The target is ferritin from Laurasiatheria.

Target sequence: MASQAQKPLCEACRVAVNYVASYELNINDVYFTMTCYYDEESDAPVYVPFFQDQAEVKRAHAKQFIKYLKERQSKICLPVTKRPDIEYWGTDLQAIVIALEMEKELHKHLQELKSLASKNSETDLLEFLKKFLVKQKRNIKVFGIPA

Starting minibinder sequence: MEEESRKWLEYLKEEMKKDLTRREARAVLVEFKMLARRLEFFIENIPSEELEEMLKAAKEYIKELREWLAEN

All structures and outcomes here are computed predictions, not laboratory measurements.

What does the binder mutation N45E do at the end of helix 2?

Result: Computed binding hardly moves. Like the asparagine, E45 rests against target I66 and makes a backbone hydrogen bond to target K70. It adds a salt bridge to that lysine, with no evident benefit. The starting sequence remains the working design, on which the next mutant is built.

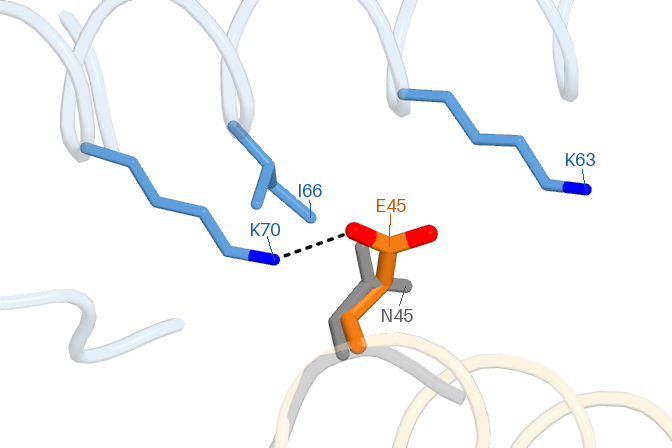
N45E near target K63, I66 and K70, with the old side chain gray, the new one orange and target residues blue. Throughout, dashed lines are the polar contacts of just the one model drawn; only those that persist from model to model count as bonds in the text.

How about V30I/F42Y, both on helix 2?

Result: The pair is predicted to improve binding and enters the working design. I30 keeps target T33 and C36, though not Y37 in this model. Y42 still lies against target L78 and now hydrogen-bonds to its backbone, which phenylalanine's ring cannot do. Binder Y11 and M34 also gain contacts. Either mutation could be responsible.

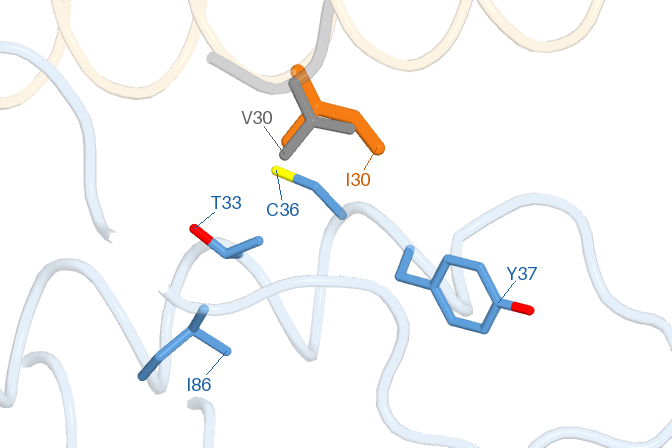
V30I beside target T33, C36, Y37 and I86.

What happens with E4I/F41P, in helices 1 and 2?

Result: Computed binding goes down sharply, and the mutant cannot be placed reliably on the target. Previously, binder E4 hydrogen-bonded to the backbone of target V80, while F41 nestled among target L25, R59, A62, K63 and I66. Proline removes that ring and tends to break helices, making it the likelier culprit, though the two effects are not separated.

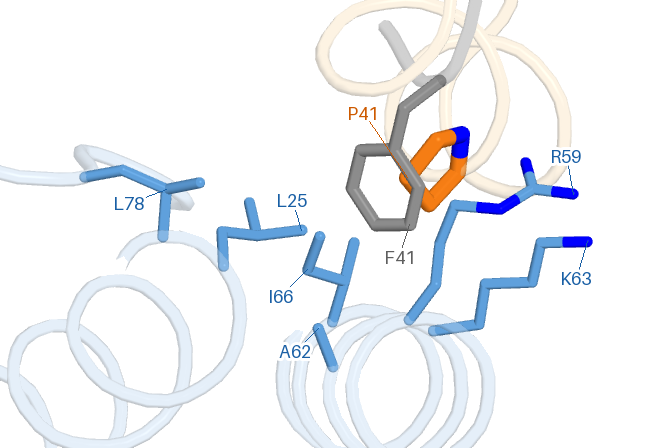
F41P among target L25, R59, A62, K63, I66 and L78.

And E4L/R26G, in the same two helices?

Result: This mutant is inferior by the score. L4 touches target V80 but cannot hydrogen-bond through its side chain, and G26 gives up arginine's hydrogen bond to the backbone of target Y37. Either loss may matter, as may glycine's tendency to loosen a helix.

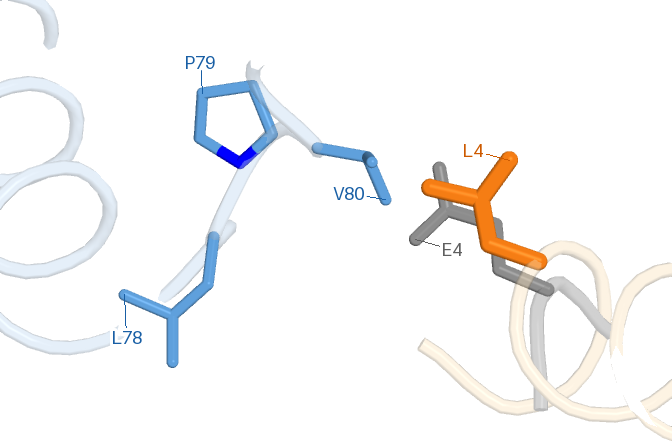
E4L beside target L78, P79 and V80.

What does M34A do in the middle of helix 2?

Result: It is predicted to stabilize the complex, and the working design takes it on. Methionine lay against target T33 and P84, whereas alanine meets target F32. Meanwhile, binder W8 reaches target P84, and binder R38 hydrogen-bonds to the backbone of target L25. A smaller side chain may let its neighbors settle more snugly.

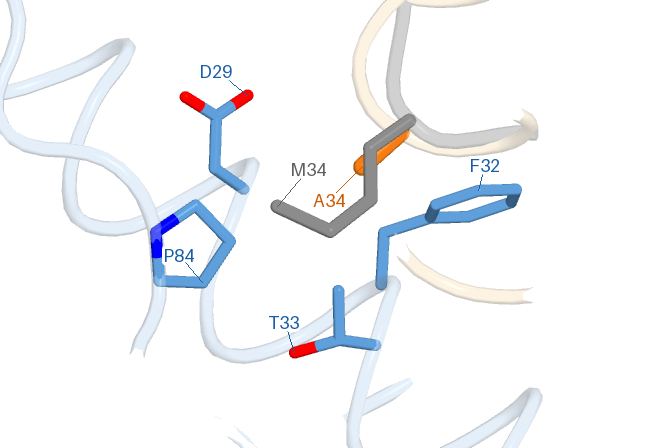
M34A with target D29, F32, T33 and P84.

How does E4D/Y11W, entirely within helix 1, fare?

Result: Predicted binding stays about level, so neither mutation is kept. The shorter D4 loses target P79 but preserves the hydrogen bond to the V80 backbone. W11 trades tyrosine's contact with target R83 for P84 and I86, perhaps an even exchange.

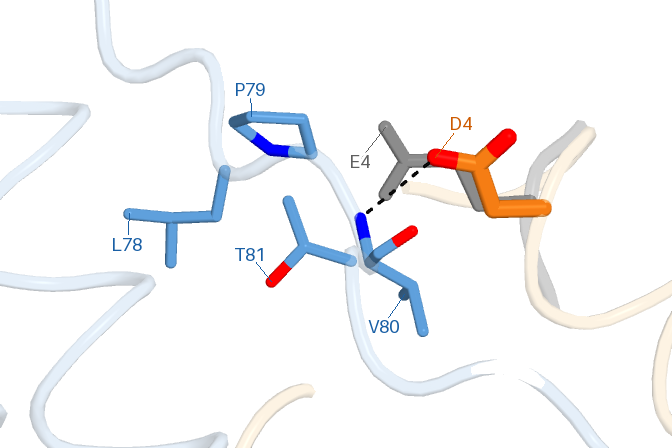
E4D alongside target L78, P79, V80 and T81.

Does K33M on helix 2 make a difference?

Result: By the score, essentially none, and K33 stays. Both side chains lean on target F32, suggesting that this contact uses lysine's hydrocarbon stem more than its charge.

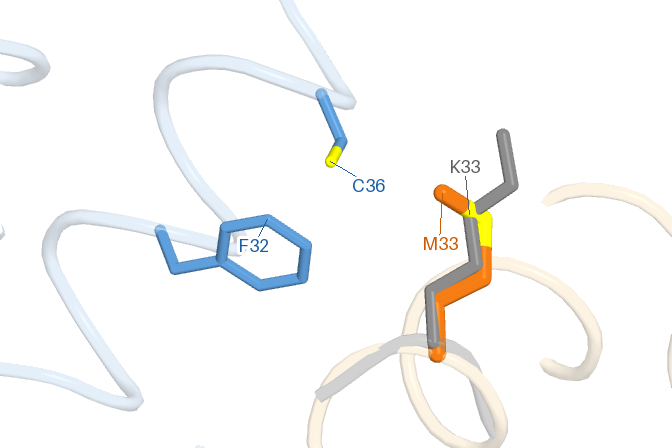
K33M near target F32 and C36.

What follows from R38I/F41R, a turn apart on helix 2?

Result: The pair is predicted to impair binding severely, with no trustworthy bound structure. R38 had hydrogen-bonded to target N26 and the L25 backbone and formed a salt bridge with D29, none of which an isoleucine side chain can do. R41 brings a charge where phenylalanine had nonpolar contacts. Both are plausible causes.

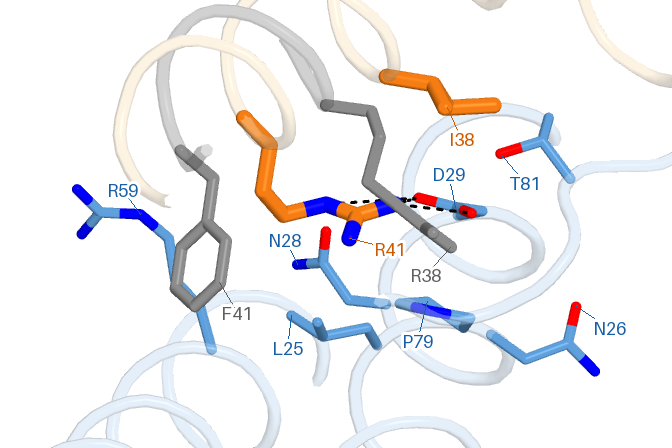
R38I/F41R with target L25, N26, D29, R59 and nearby residues.

What about E24F/Y42M, toward opposite ends of helix 2?

Result: Computed binding goes far down. Neither residue at binder position 24 holds a lasting contact, and M42 meets target L78 as tyrosine did. Farther away, binder E4 stops packing against target V80, and binder W8 loses target R83 and P84. Helix 1 may have shifted, but the contacts at the mutated sites do not explain the drop.

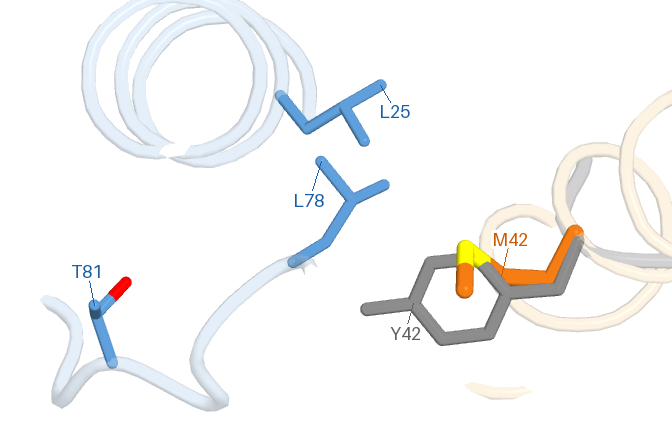
Y42M near target L25, L78 and T81.

How does the complex respond to R37E/R38H on helix 2?

Result: These mutations are predicted to destabilize it greatly. E37 swaps a salt bridge with target E56 for one with target R59, but sits close to the negative charge of target D29. H38 hydrogen-bonds to target D29 and T81, yet loses arginine's salt bridge and its hydrogen bonds to L25 and N26. The likely problem is that D29 loses a positive partner while gaining a negative neighbor.

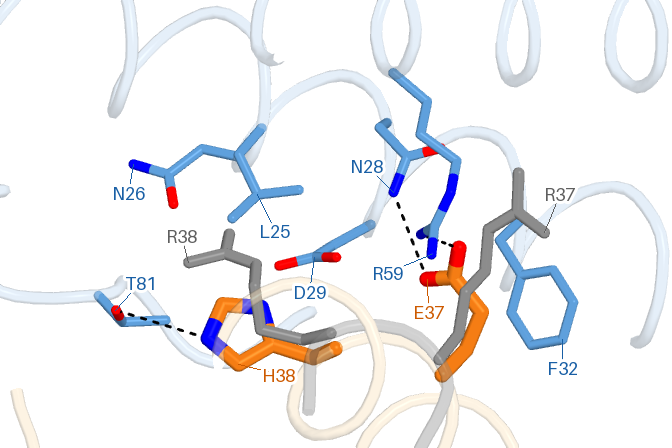
R37E/R38H among target L25, N26, N28, D29, F32, R59 and T81.

What is the effect of W8Y on helix 1?

Result: Computed binding is nearly unchanged, and W8 remains. Tryptophan lies against target R83 and P84, while tyrosine finds no consistent partner. Those contacts apparently contribute little.

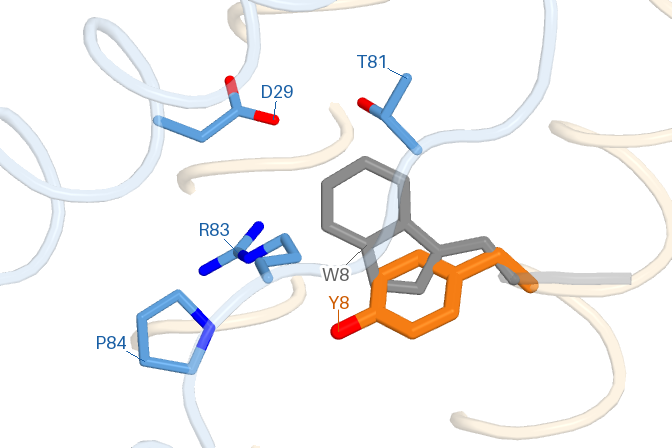
W8Y near target D29, T81, R83 and P84.

Where does I30L/E44K, on helix 2, leave the design?

Result: Computed binding goes down. L30 retains target C36, Y37 and I86 but loses T33. E44 had salt bridges to target R59 and K63, and K44 replaces them with a positive charge near R59. That reversal is the more obvious explanation, although leucine may share the blame.

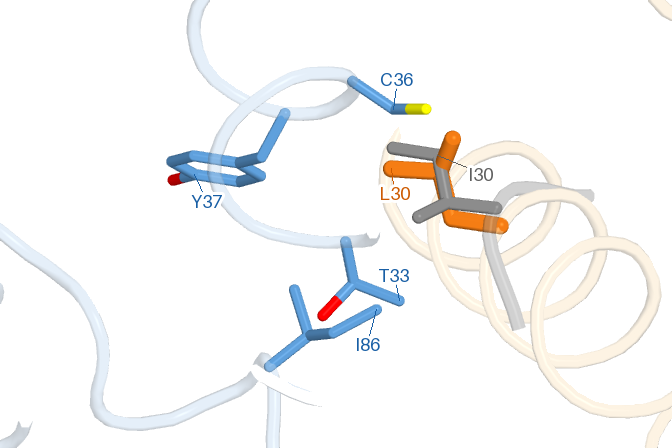
I30L beside target T33, C36, Y37 and I86.

What if two earlier mutations are combined as E4D/N45E?

Result: The mutant is superior by the score and becomes the working design. D4 keeps the hydrogen bond to the backbone of target V80, and E45 adds its salt bridge to target K70. Binder M1 also forms a backbone-to-backbone hydrogen bond with target C77, and binder A27 meets target I86. Each mutation appeared before in a neutral mutant, so small effects may be adding up, or the surrounding sequence may matter.

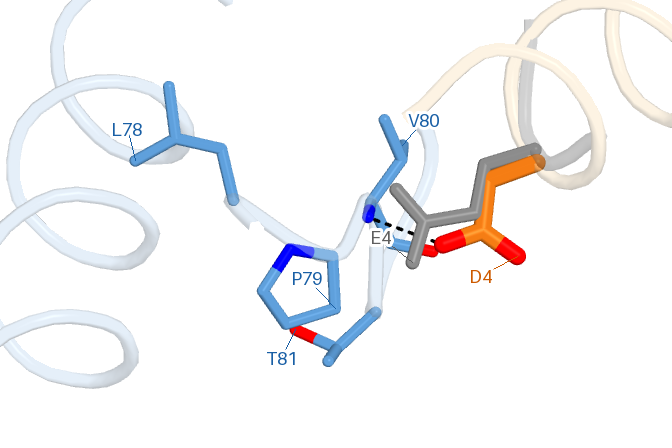
E4D with target L78, P79, V80 and T81.

What comes of E31I/K59E, in helices 2 and 3?

Result: A large fall in computed binding. I31 exchanges glutamate's salt bridge with target R83 for a nonpolar contact with target I86, and binder M1 loses its bond to target C77. Binder position 59 has no persistent target contact before or after. This mutant alone cannot tell us which mutation does the damage.

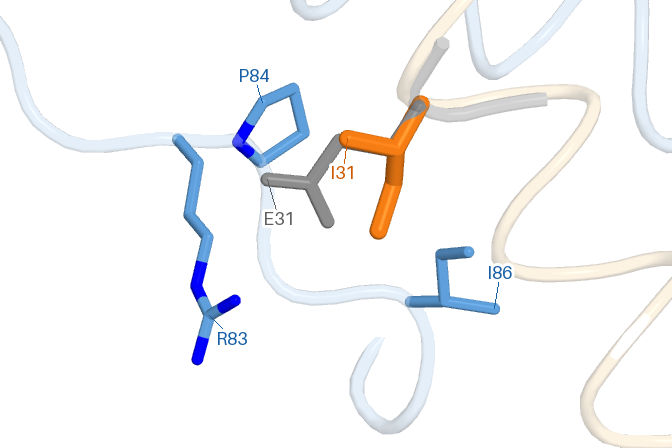
E31I near target R83, P84 and I86.

And E31I on its own?

Result: Predicted binding holds steady, and the working design keeps E31. The salt bridge again disappears, but I31 fits against target P84, I86 and W89, which may compensate. This implicates K59E in the previous fall, alone or together with E31I, perhaps through the binder's fold or overall charge.

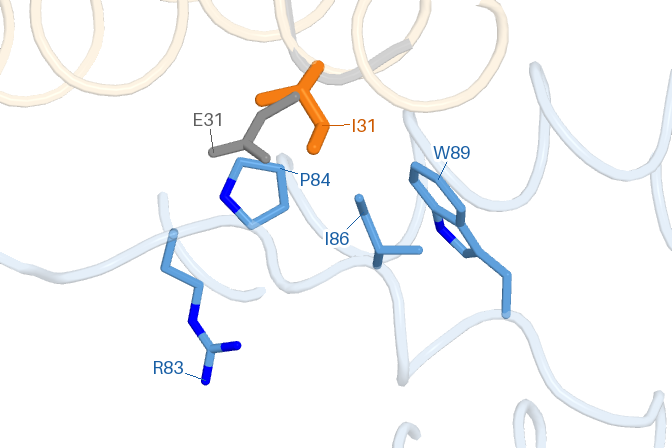
E31I with target R83, P84, I86 and W89.

How does E31A/I46G, in helix 2 and the following loop, compare?

Result: It is predicted to impair binding. A31 touches target W89 in place of the R83 salt bridge, and G46 gives up isoleucine's contact with target I76. Binder D4 also leaves target V80 for R83. Since E31I lost the same bridge at no clear cost, reduced nonpolar contact or a floppier loop seems the better explanation.

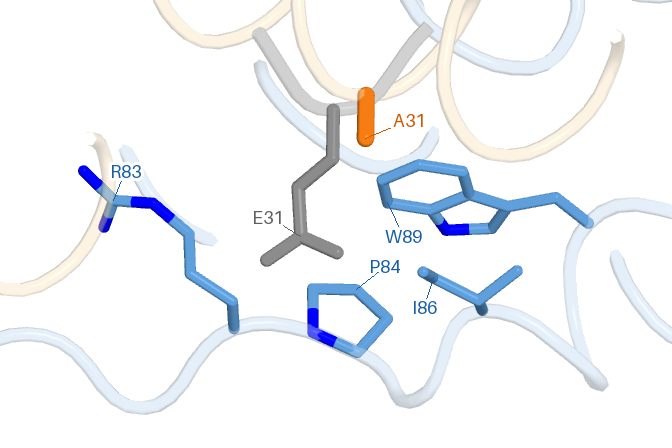
E31A near target R83, P84, I86 and W89.

What does K33M/Y61M, in helices 2 and 3, change?

Result: The mutant is about equal by the score and is not adopted. M33 again takes over lysine's contact with target F32, while neither tyrosine nor methionine at binder position 61 steadily engages the target. The bond from binder M1 to target C77 vanishes, suggesting it is dispensable.

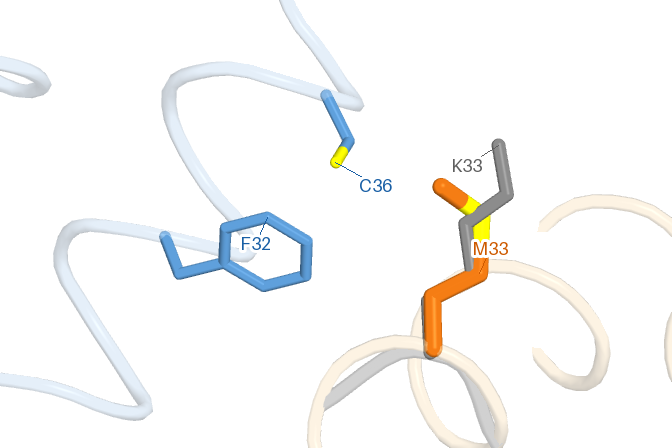
K33M beside target F32 and C36.

What happens with the single mutation R38F on helix 2?

Result: It is predicted to destabilize the complex severely. The ring only grazes target L25, and arginine's hydrogen bond to target N26 and salt bridge with D29 are gone. Binder M1, D4 and W8 lose contacts too. This isolates position 38 and suggests that losing R38 also hurt the earlier double mutants that replaced it.

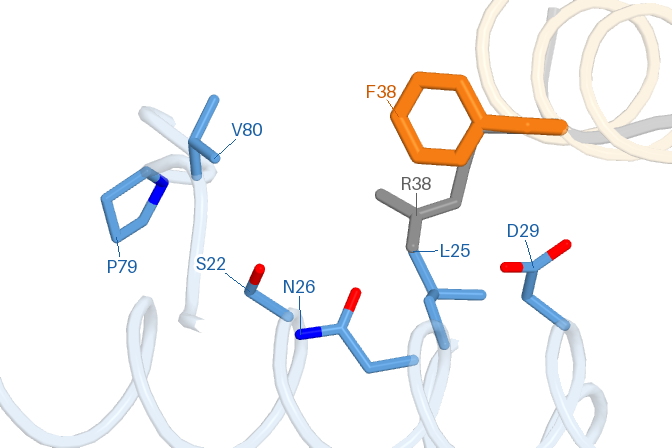
R38F among target S22, L25, N26, D29, P79 and V80.

How about L12V/R23E, in helices 1 and 2?

Result: Computed binding goes down steeply. Neither position has a stable target contact before or after, so direct contacts offer no explanation. Binder M1 and D4 let go of target C77 and V80, which might reflect altered helix packing or charge balance.

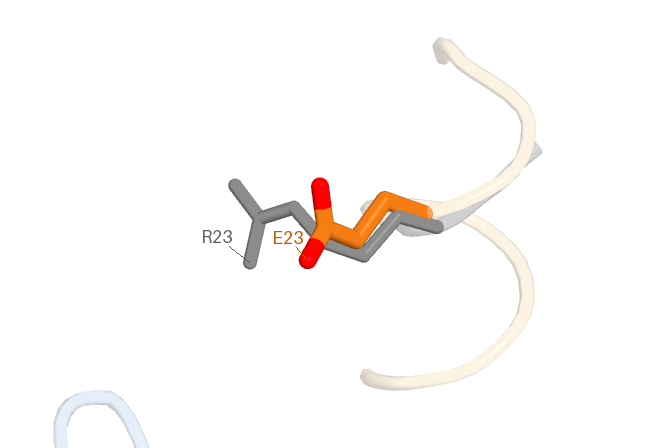
R23E, with no target residue close enough to be drawn.

The best design overall carries E4D/V30I/M34A/F42Y/N45E, and it is far superior to the start by the score, with a confidently predicted interface.

Final sequence: MEEDSRKWLEYLKEEMKKDLTRREARAVLIEFKALARRLEFYIEEIPSEELEEMLKAAKEYIKELREWLAEN

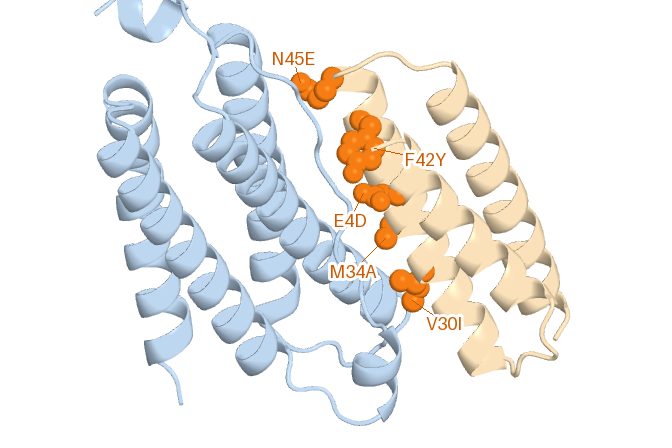
The final complex, with the target pale blue, the binder pale orange and side chains that differ from the start as orange spheres.

Against this target, the predictions favor an interface carried by binder helix 2. The clearest preference is arginine at position 38, reaching target N26 and D29: every mutant replacing it fares far worse. Evidence from double mutants also supports binder F41 in the patch around target L25 and I66, R37 near target E56, an acidic residue at 44 facing target R59 and K63, and a hydrophobic residue at 46 against target I76.

At binder position 34, small alanine is favored over methionine. I30 with Y42, and D4 with E45, are favored as pairs, combining nonpolar contact with a hydrogen bond to the backbone of target V80 and a salt bridge to target K70. There is some freedom at binder positions 8, 31 and 33, which accept tyrosine, isoleucine and methionine respectively.

The predictions argue against placing like charges beside target D29 or R59, and against swapping contact residues for proline or glycine. They also counsel care away from the interface, since mutants that reverse the charge at binder position 23 or 59 lose much computed binding even though neither site steadily touches ferritin.